Q: The target is a halobacterial output domain-containing protein: MSPSSPTSSANARSYAVIEAVATEMDVHPTELPEKLYDVVDPGSLDSLFANKTPTDGTVTFTYCDYTVTVTANGDVSLE

The starting nanobody, numbered sequentially along its chain, is: QVQLVESGGGLVQAGGSLRLSCAVSGRIDDDMSFGWFRQAPGKEREFVAGIMGKRGVTYVADSAKGRFTISRDNAKNSVYLQMDSLKPEDTALYYCAASVGSGNFFEIKLSDYDYWGQGTQVTVSS

Structure prediction before any mutation:
């Protein structure tokens, strides 16, 4: 029983957002109505949490008509 | 090339509200992003809220979530910080800042911003 590796997702927050929205809409990521980088820069989202800026914050924005919340833990939630 | 002038600070009782204004003048780009920072005595300047220039996406620090709202009025070249449910720990000098770039970056560090105002004092009494 191998434990999951916790280190592989550090630069994947933007990918997690795309996958969460695509899953919720039941479409392939290429079929999403908006590209993430037209809304927020994916690199800046990834860097927001990787650089340990103001402690354990969250960020919330609108993407593909969902309210997306991303936490420093790597959790992505949609509303 | 860009000048920022904050106003609207003052003394307010806990639970009260204030609206800060940031008048923007000079060479203003369409994609210019803005932020509010604050500095309490003896503490480092910290991020409060930001608004992206391209799509107007807003984001706030955890300490301000649910209480503070950043907005802008392009016709008046102004940026606002609506502060509700104020607490004594919100007492600080509040700064408006502006960033030149693509207008879609999360910008929470001092080094992300190119232009700064002189600040407006907010004092929240218990």
């Amino acid at each position: 029983m191998s434990p999951s590796s916790p280190t592989s997702s550090a630069n994947a927050r933007s990918y997690a957002v795309i996958e969460a929205v695509a899953t919720e809409m039941d479409v392939h990521p290429t079929e999403l109505p908006e590209k993430l980088y037209d809304v927020v820069d994916p690199g800046s989202l990834d860097s927001l949490f990787a650089n340990k800026t103001p402690t354990d914050g969250t960020v919330t924005f609108t993407y593909c008509d969902y309210t997306v919340t991303v936490t420093a833990n790597g959790d992505v939630s949609l509303e | 090339q860009v000048q920022l002038v904050e106003s609207g600070g003052g003394l307010v009782q806990a639970g009260g509200s204030l609206r800060l204004s940031c008048a923007v003048s000079g060479r203003i780009d369409d994609d210019m992003s803005f932020g509010w920072f604050r500095q309490a005595p003896g503490k480092e300047r910290e991020f409060v809220a930001g608004i992206m220039g391209k799509r107007g996406v807003t984001y706030v620090a955890d300490s301000a979530k649910g209480r503070f709202t950043i907005s802008r009025d392009n016709a008046k070249n102004s940026v606002y910080l609506q502060m509700d449910s104020l607490k004594p720990e919100d007492t600080a000098l509040y700064y408006c800042a502006a960033s030149v770039g693509s207008g879609n970056f999360f910008e929470i560090k001092l080094s992300d911003y190119d232009y700064w105002g002189q600040g407006t004092q907010v004092t929240v009494s218990s």

Where do they meet?

A: The binder's CDR3 covers a hydrophobic patch around target V40, L45, L48 and V59. Its CDR2 lies along the strand carrying target V59 and F61, and reaches the acidic E34. All structures and binding outcomes here are computed predictions, not measurements.

Q: What happens with the binder swaps V57→A, F105→H, F106→D and I108→M?

A: Predicted binding is greatly reduced, and no reliable pose emerges. F106 in CDR3 normally fills the hydrophobic patch, where burying a charged aspartate is probably costly, though the other swaps may contribute.

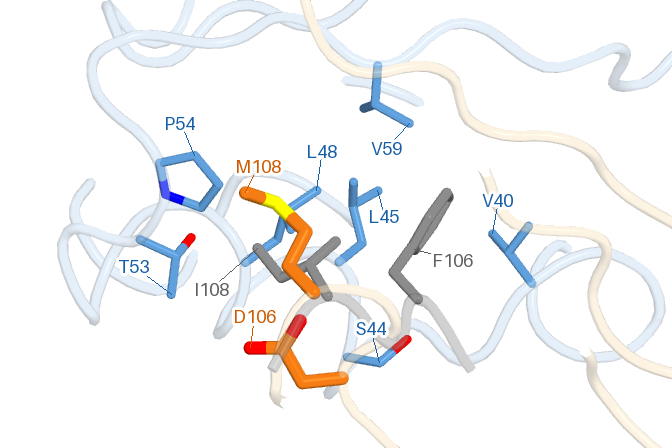
F106→D and I108→M are overlaid on the reference pose near target V40, L45 and L48, with old side chains gray, new ones orange and target residues blue. Throughout, dashed lines are the polar contacts of just the one model drawn; the text counts only contacts that most of the models share.

Q: What about R55→L and T58→N in CDR2?

A: The predicted loss is large, with no dependable pose. Binder T58 only grazes the target, so the likelier cause is that leucine cannot replace R55's salt bridge to target E34.

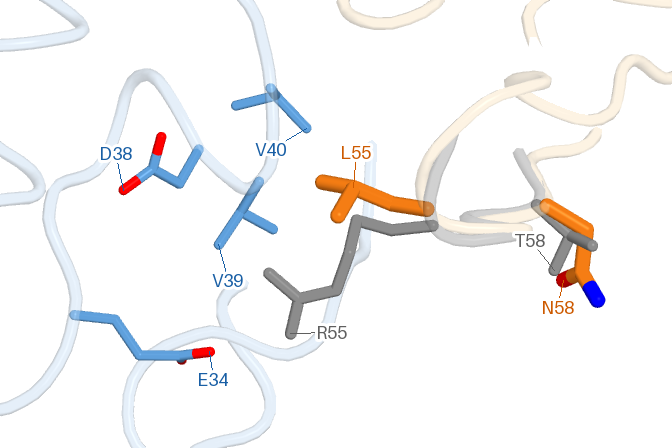
R55→L and T58→N are overlaid on the reference pose near target E34, D38 and V39.

Q: And N104→G with F106→L in CDR3?

A: Predicted binding is improved, making this design the reference. Leucine keeps most of phenylalanine's packing, though not with target F61, while glycine retains only the backbone hydrogen bond to target D41. Binder M52 leaves target V40, but binder Y59 gains packing against L48 and hydrogen bonds to the target backbone at T55 and G57. Perhaps the smaller residues let CDR2 settle differently.

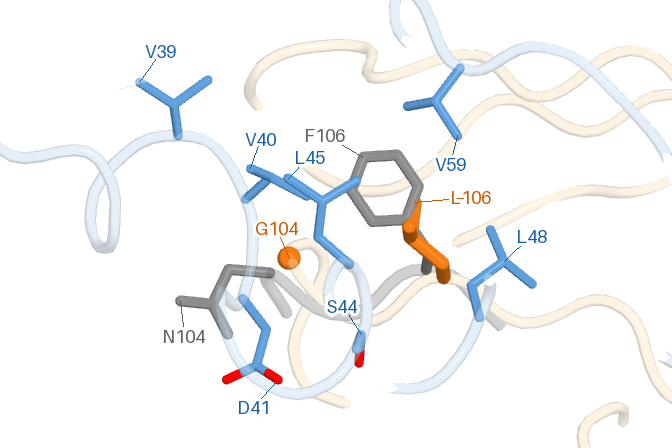
F106→L and N104→G appear with target V40, D41, L45 and L48.

Q: How do F105→M and L106→M fare?

A: They are predicted to destabilize the complex severely. M105 still touches target D41, but M106 loses target V40 and L45, and binder Y59 loses both hydrogen bonds. Branched leucine seems to fit the patch better than flexible methionine.

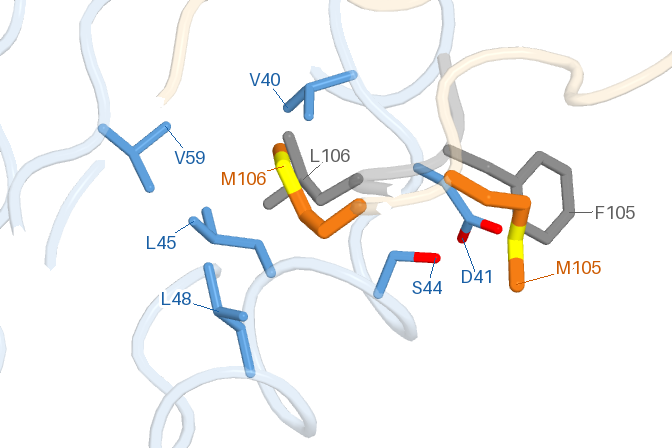
L106→M and F105→M appear with target V40, D41 and L45.

Q: What about R55→M, Y59→K, G104→R and I108→V?

A: This design is expected to be a much weaker binder, and its placement is uncertain. Removing the salt-bridging arginine and putting lysine beside hydrophobic target L48 and V59 could both hurt.

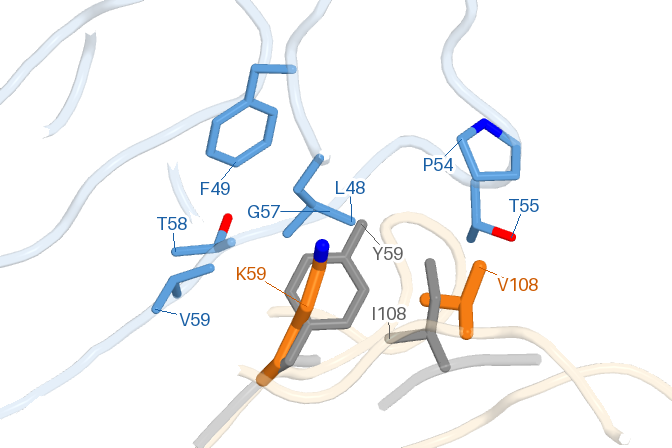
Y59→K and I108→V are overlaid on the reference pose near target L48 and V59.

Q: And G104→P with L106→H?

A: A large loss is predicted, without a settled pose. Proline restricts the backbone where it bonds to target D41, and histidine brings polarity into the hydrophobic patch. Either might be responsible.

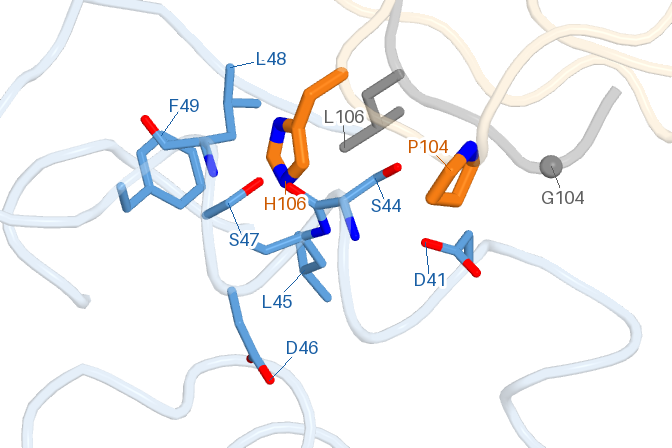
L106→H and G104→P are overlaid on the reference pose near target D41, S44 and L48.

Q: What do T58→I and G104→N do?

A: They bring a predicted gain and join the reference. Restored N104 hydrogen-bonds to the backbone of target Y37 and rests against V39 and V40, contacts glycine lacks. Binder position 58 keeps its backbone bond to target T60, although bonds to target T55 and D56 disappear elsewhere. The contacts point toward asparagine, but neither swap is tested alone.

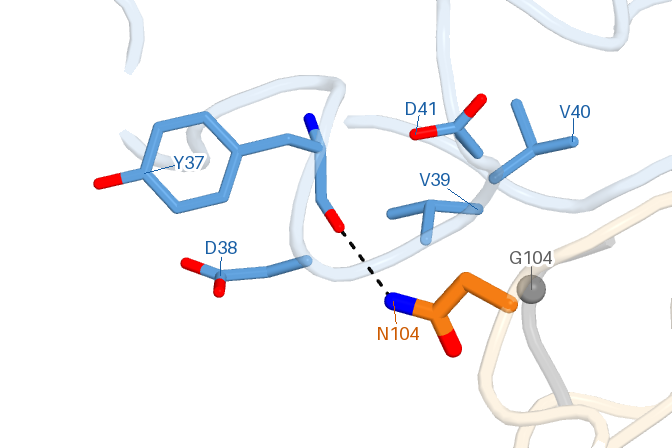
G104→N appears with target Y37, V39, V40 and D41.

Q: How about V57→I, Y59→L, N104→Q and F105→Y?

A: Predicted binding is reduced. Q104 adds a bond to the backbone of target D38, but L59 reaches only target V59, whereas tyrosine also covers L48, G57 and T58. Binder R55 and L106 lose hydrogen bonds too. These losses plausibly outweigh the addition.

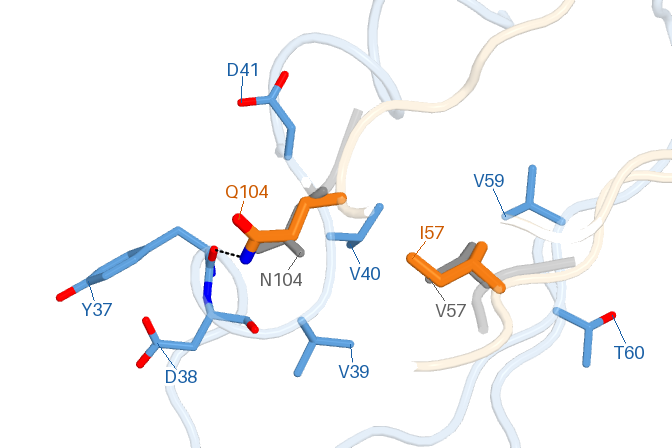
N104→Q and V57→I appear with target Y37, D38 and V40.

Q: And R55→F, Y59→R, N104→K and L106→Y?

A: Predicted binding falls sharply, with no trustworthy pose to explain it. Phenylalanine cannot form the salt bridge to target E34, and tyrosine's hydroxyl may suit the hydrophobic patch poorly.

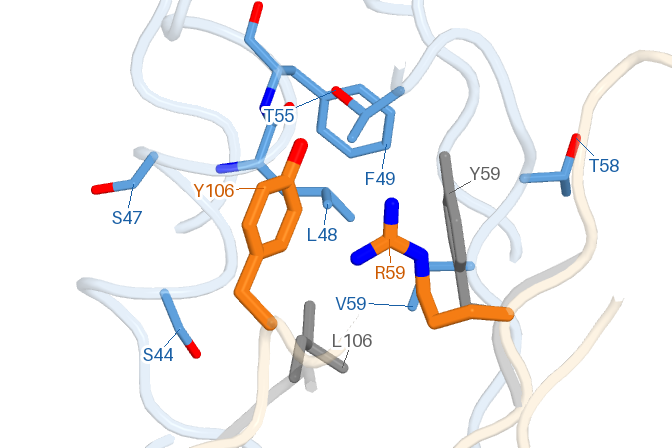
L106→Y and Y59→R are overlaid on the reference pose near target S44, L48 and V59.

Q: What follows from V57→M, Y59→L, F105→G and I108→V?

A: A much weaker binder is expected. M57 adds contact with target V59 and V108 keeps target L48, but L59 again covers less than tyrosine, and G105 hardly reaches target D41. Glycine may also loosen CDR3, since neighboring L106 loses its backbone bond to target S44.

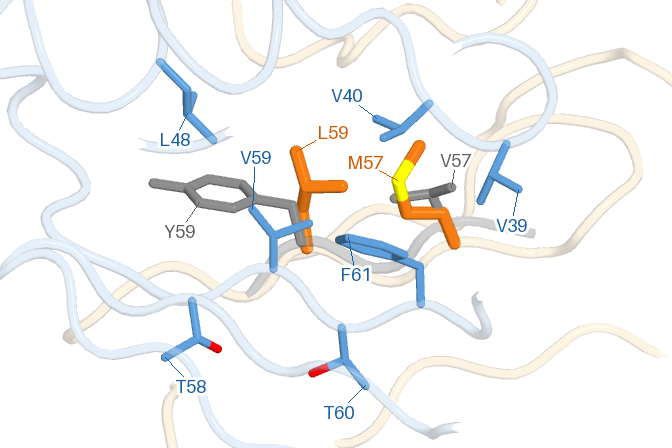
V57→M and Y59→L appear with target V40, L48, V59 and F61.

Q: What about D31→S, I58→L, Y59→F and F105→R?

A: Together they are predicted to stabilize the complex, and this design becomes the reference. F59 keeps a ring against target L48, G57 and V59, and touches T55 in place of T58. R105 lies against target D41, where its positive charge may help, although no salt bridge is modeled. L58 preserves the backbone pairing, and binder D62 regains its bond to target D56. S31 in CDR1, like the aspartate before it, makes no lasting contact.

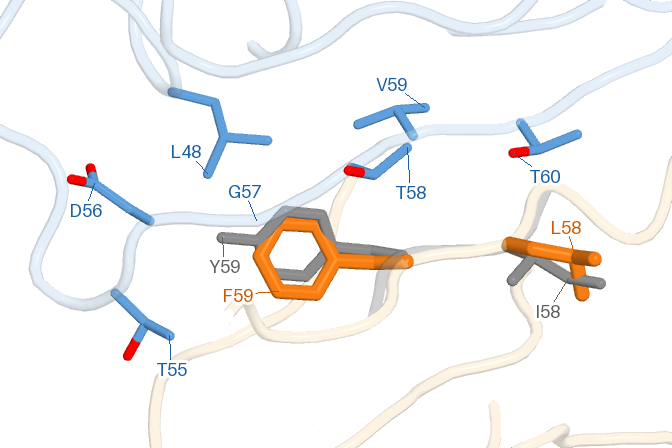
Y59→F and I58→L appear with target L48, T55, V59 and T60.

Q: How do R55→K, L58→T, F59→Y and I108→T compare?

A: They give a predicted loss. Despite its charge, K55 loses arginine's links to target E34 and T62, and T108 only brushes target L48, which isoleucine packs against. Y59 recovers hydrogen bonds to target T55 and G57, apparently without compensating.

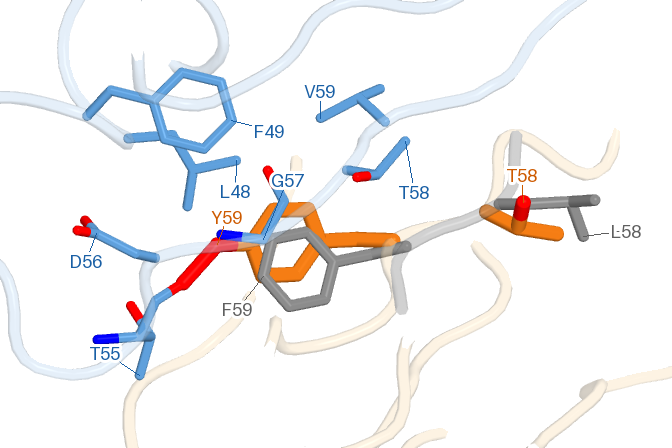
F59→Y and L58→T appear with target L48, T55 and G57.

Q: And R55→Y with F59→H?

A: Predicted binding is greatly reduced, and the binder cannot be placed reliably. Likely causes are the missing charge beside target E34 and a smaller, more polar ring beside target L48.

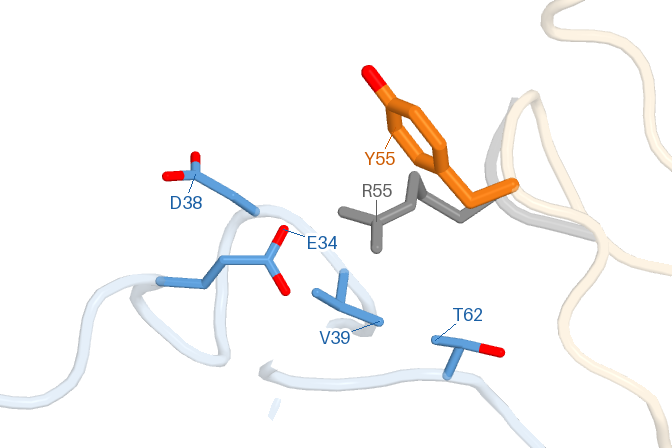
R55→Y is overlaid on the reference pose near target E34, V39 and T62.

Q: What do R55→T and N104→S do?

A: The design is expected to be a weaker binder. The new threonine bonds to the backbone of target V39 but gives up E34 and T62. Serine likewise bonds to the backbone of target D41 but loses Y37 and V39. These short polar side chains seem to be only partial substitutes.

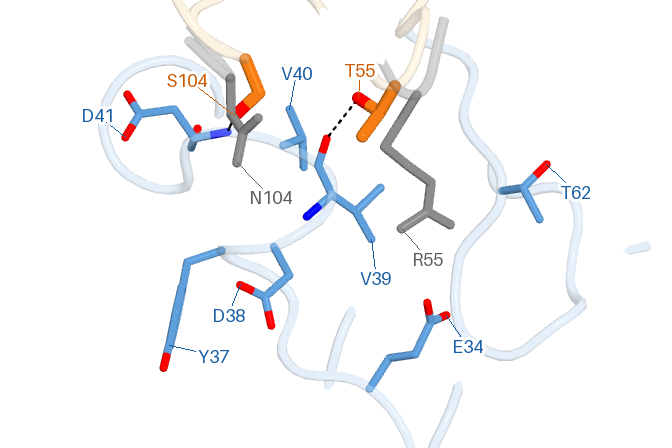
N104→S and R55→T appear with target E34, Y37, V39 and D41.

Q: How about R55→I and L58→M?

A: The predicted loss is large. M58 keeps the backbone bond to target T60, while I55 still touches target V39 but loses E34 and T62. This suggests that packing alone cannot replace arginine's polar contacts.

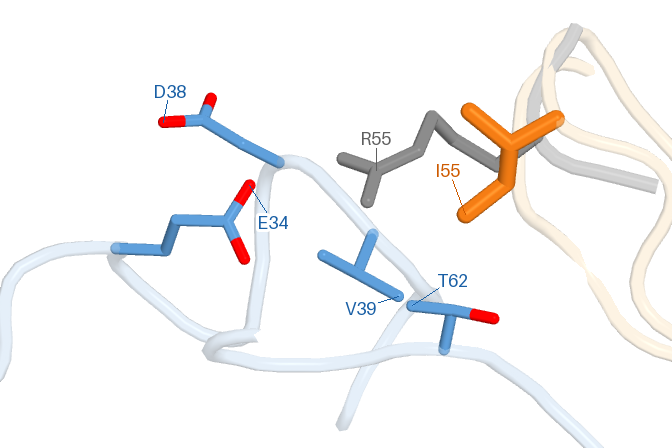
R55→I appears with target E34, V39 and T62.

Q: And R55→L, F59→V, R105→S and L106→Y?

A: They are predicted to destabilize the complex greatly, leaving no convincing pose. The design removes positive charges near target E34 and D41 and alters two residues on the hydrophobic patch, so no single cause stands out.

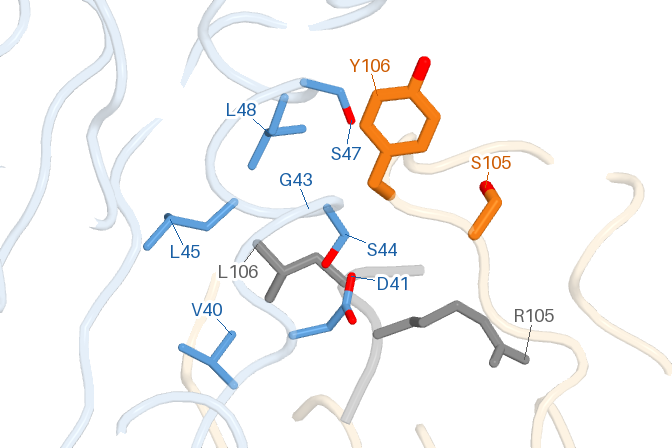
L106→Y and R105→S are overlaid on the reference pose near target V40, D41 and L45.

Q: Which design comes out best?

A: It is the reference carrying D31→S, T58→L, Y59→F, F105→R and F106→L, with predicted binding greatly improved over the start: QVQLVESGGGLVQAGGSLRLSCAVSGRIDDSMSFGWFRQAPGKEREFVAGIMGKRGVLFVADSAKGRFTISRDNAKNSVYLQMDSLKPEDTALYYCAASVGSGNRLEIKLSDYDYWGQGTQVTVSS

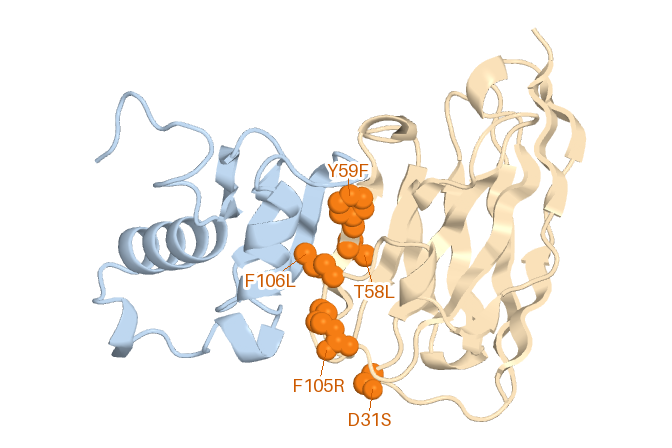
The final complex shows the target in pale blue and the binder in pale orange, with side chains that differ from the start as orange spheres.

Q: What does this target want from a binder?

A: The predictions favor a hydrophobic center with polar contacts around it, though the grouped swaps make each position's role an inference. In the center, they favor leucine at binder 106 against target V40, L45 and V59, and an aromatic ring at 59, phenylalanine in the best design. Binder V57 covers target V40 and F61, and binder I108 covers target L48.

Around that, they favor arginine at 55 for target E34 and asparagine at 104 for the backbone of target Y37. Arginine or phenylalanine at 105 can lie against target D41. Binder positions 58, 60 and 62 pair backbone to backbone with target T60, T58 and D56, and the bond at 58 survives several side chains.

The predictions argue against replacing R55, especially with a hydrophobic residue. They also disfavor designs with aliphatic or basic residues at 59, or with aspartate, histidine, tyrosine or methionine at 106.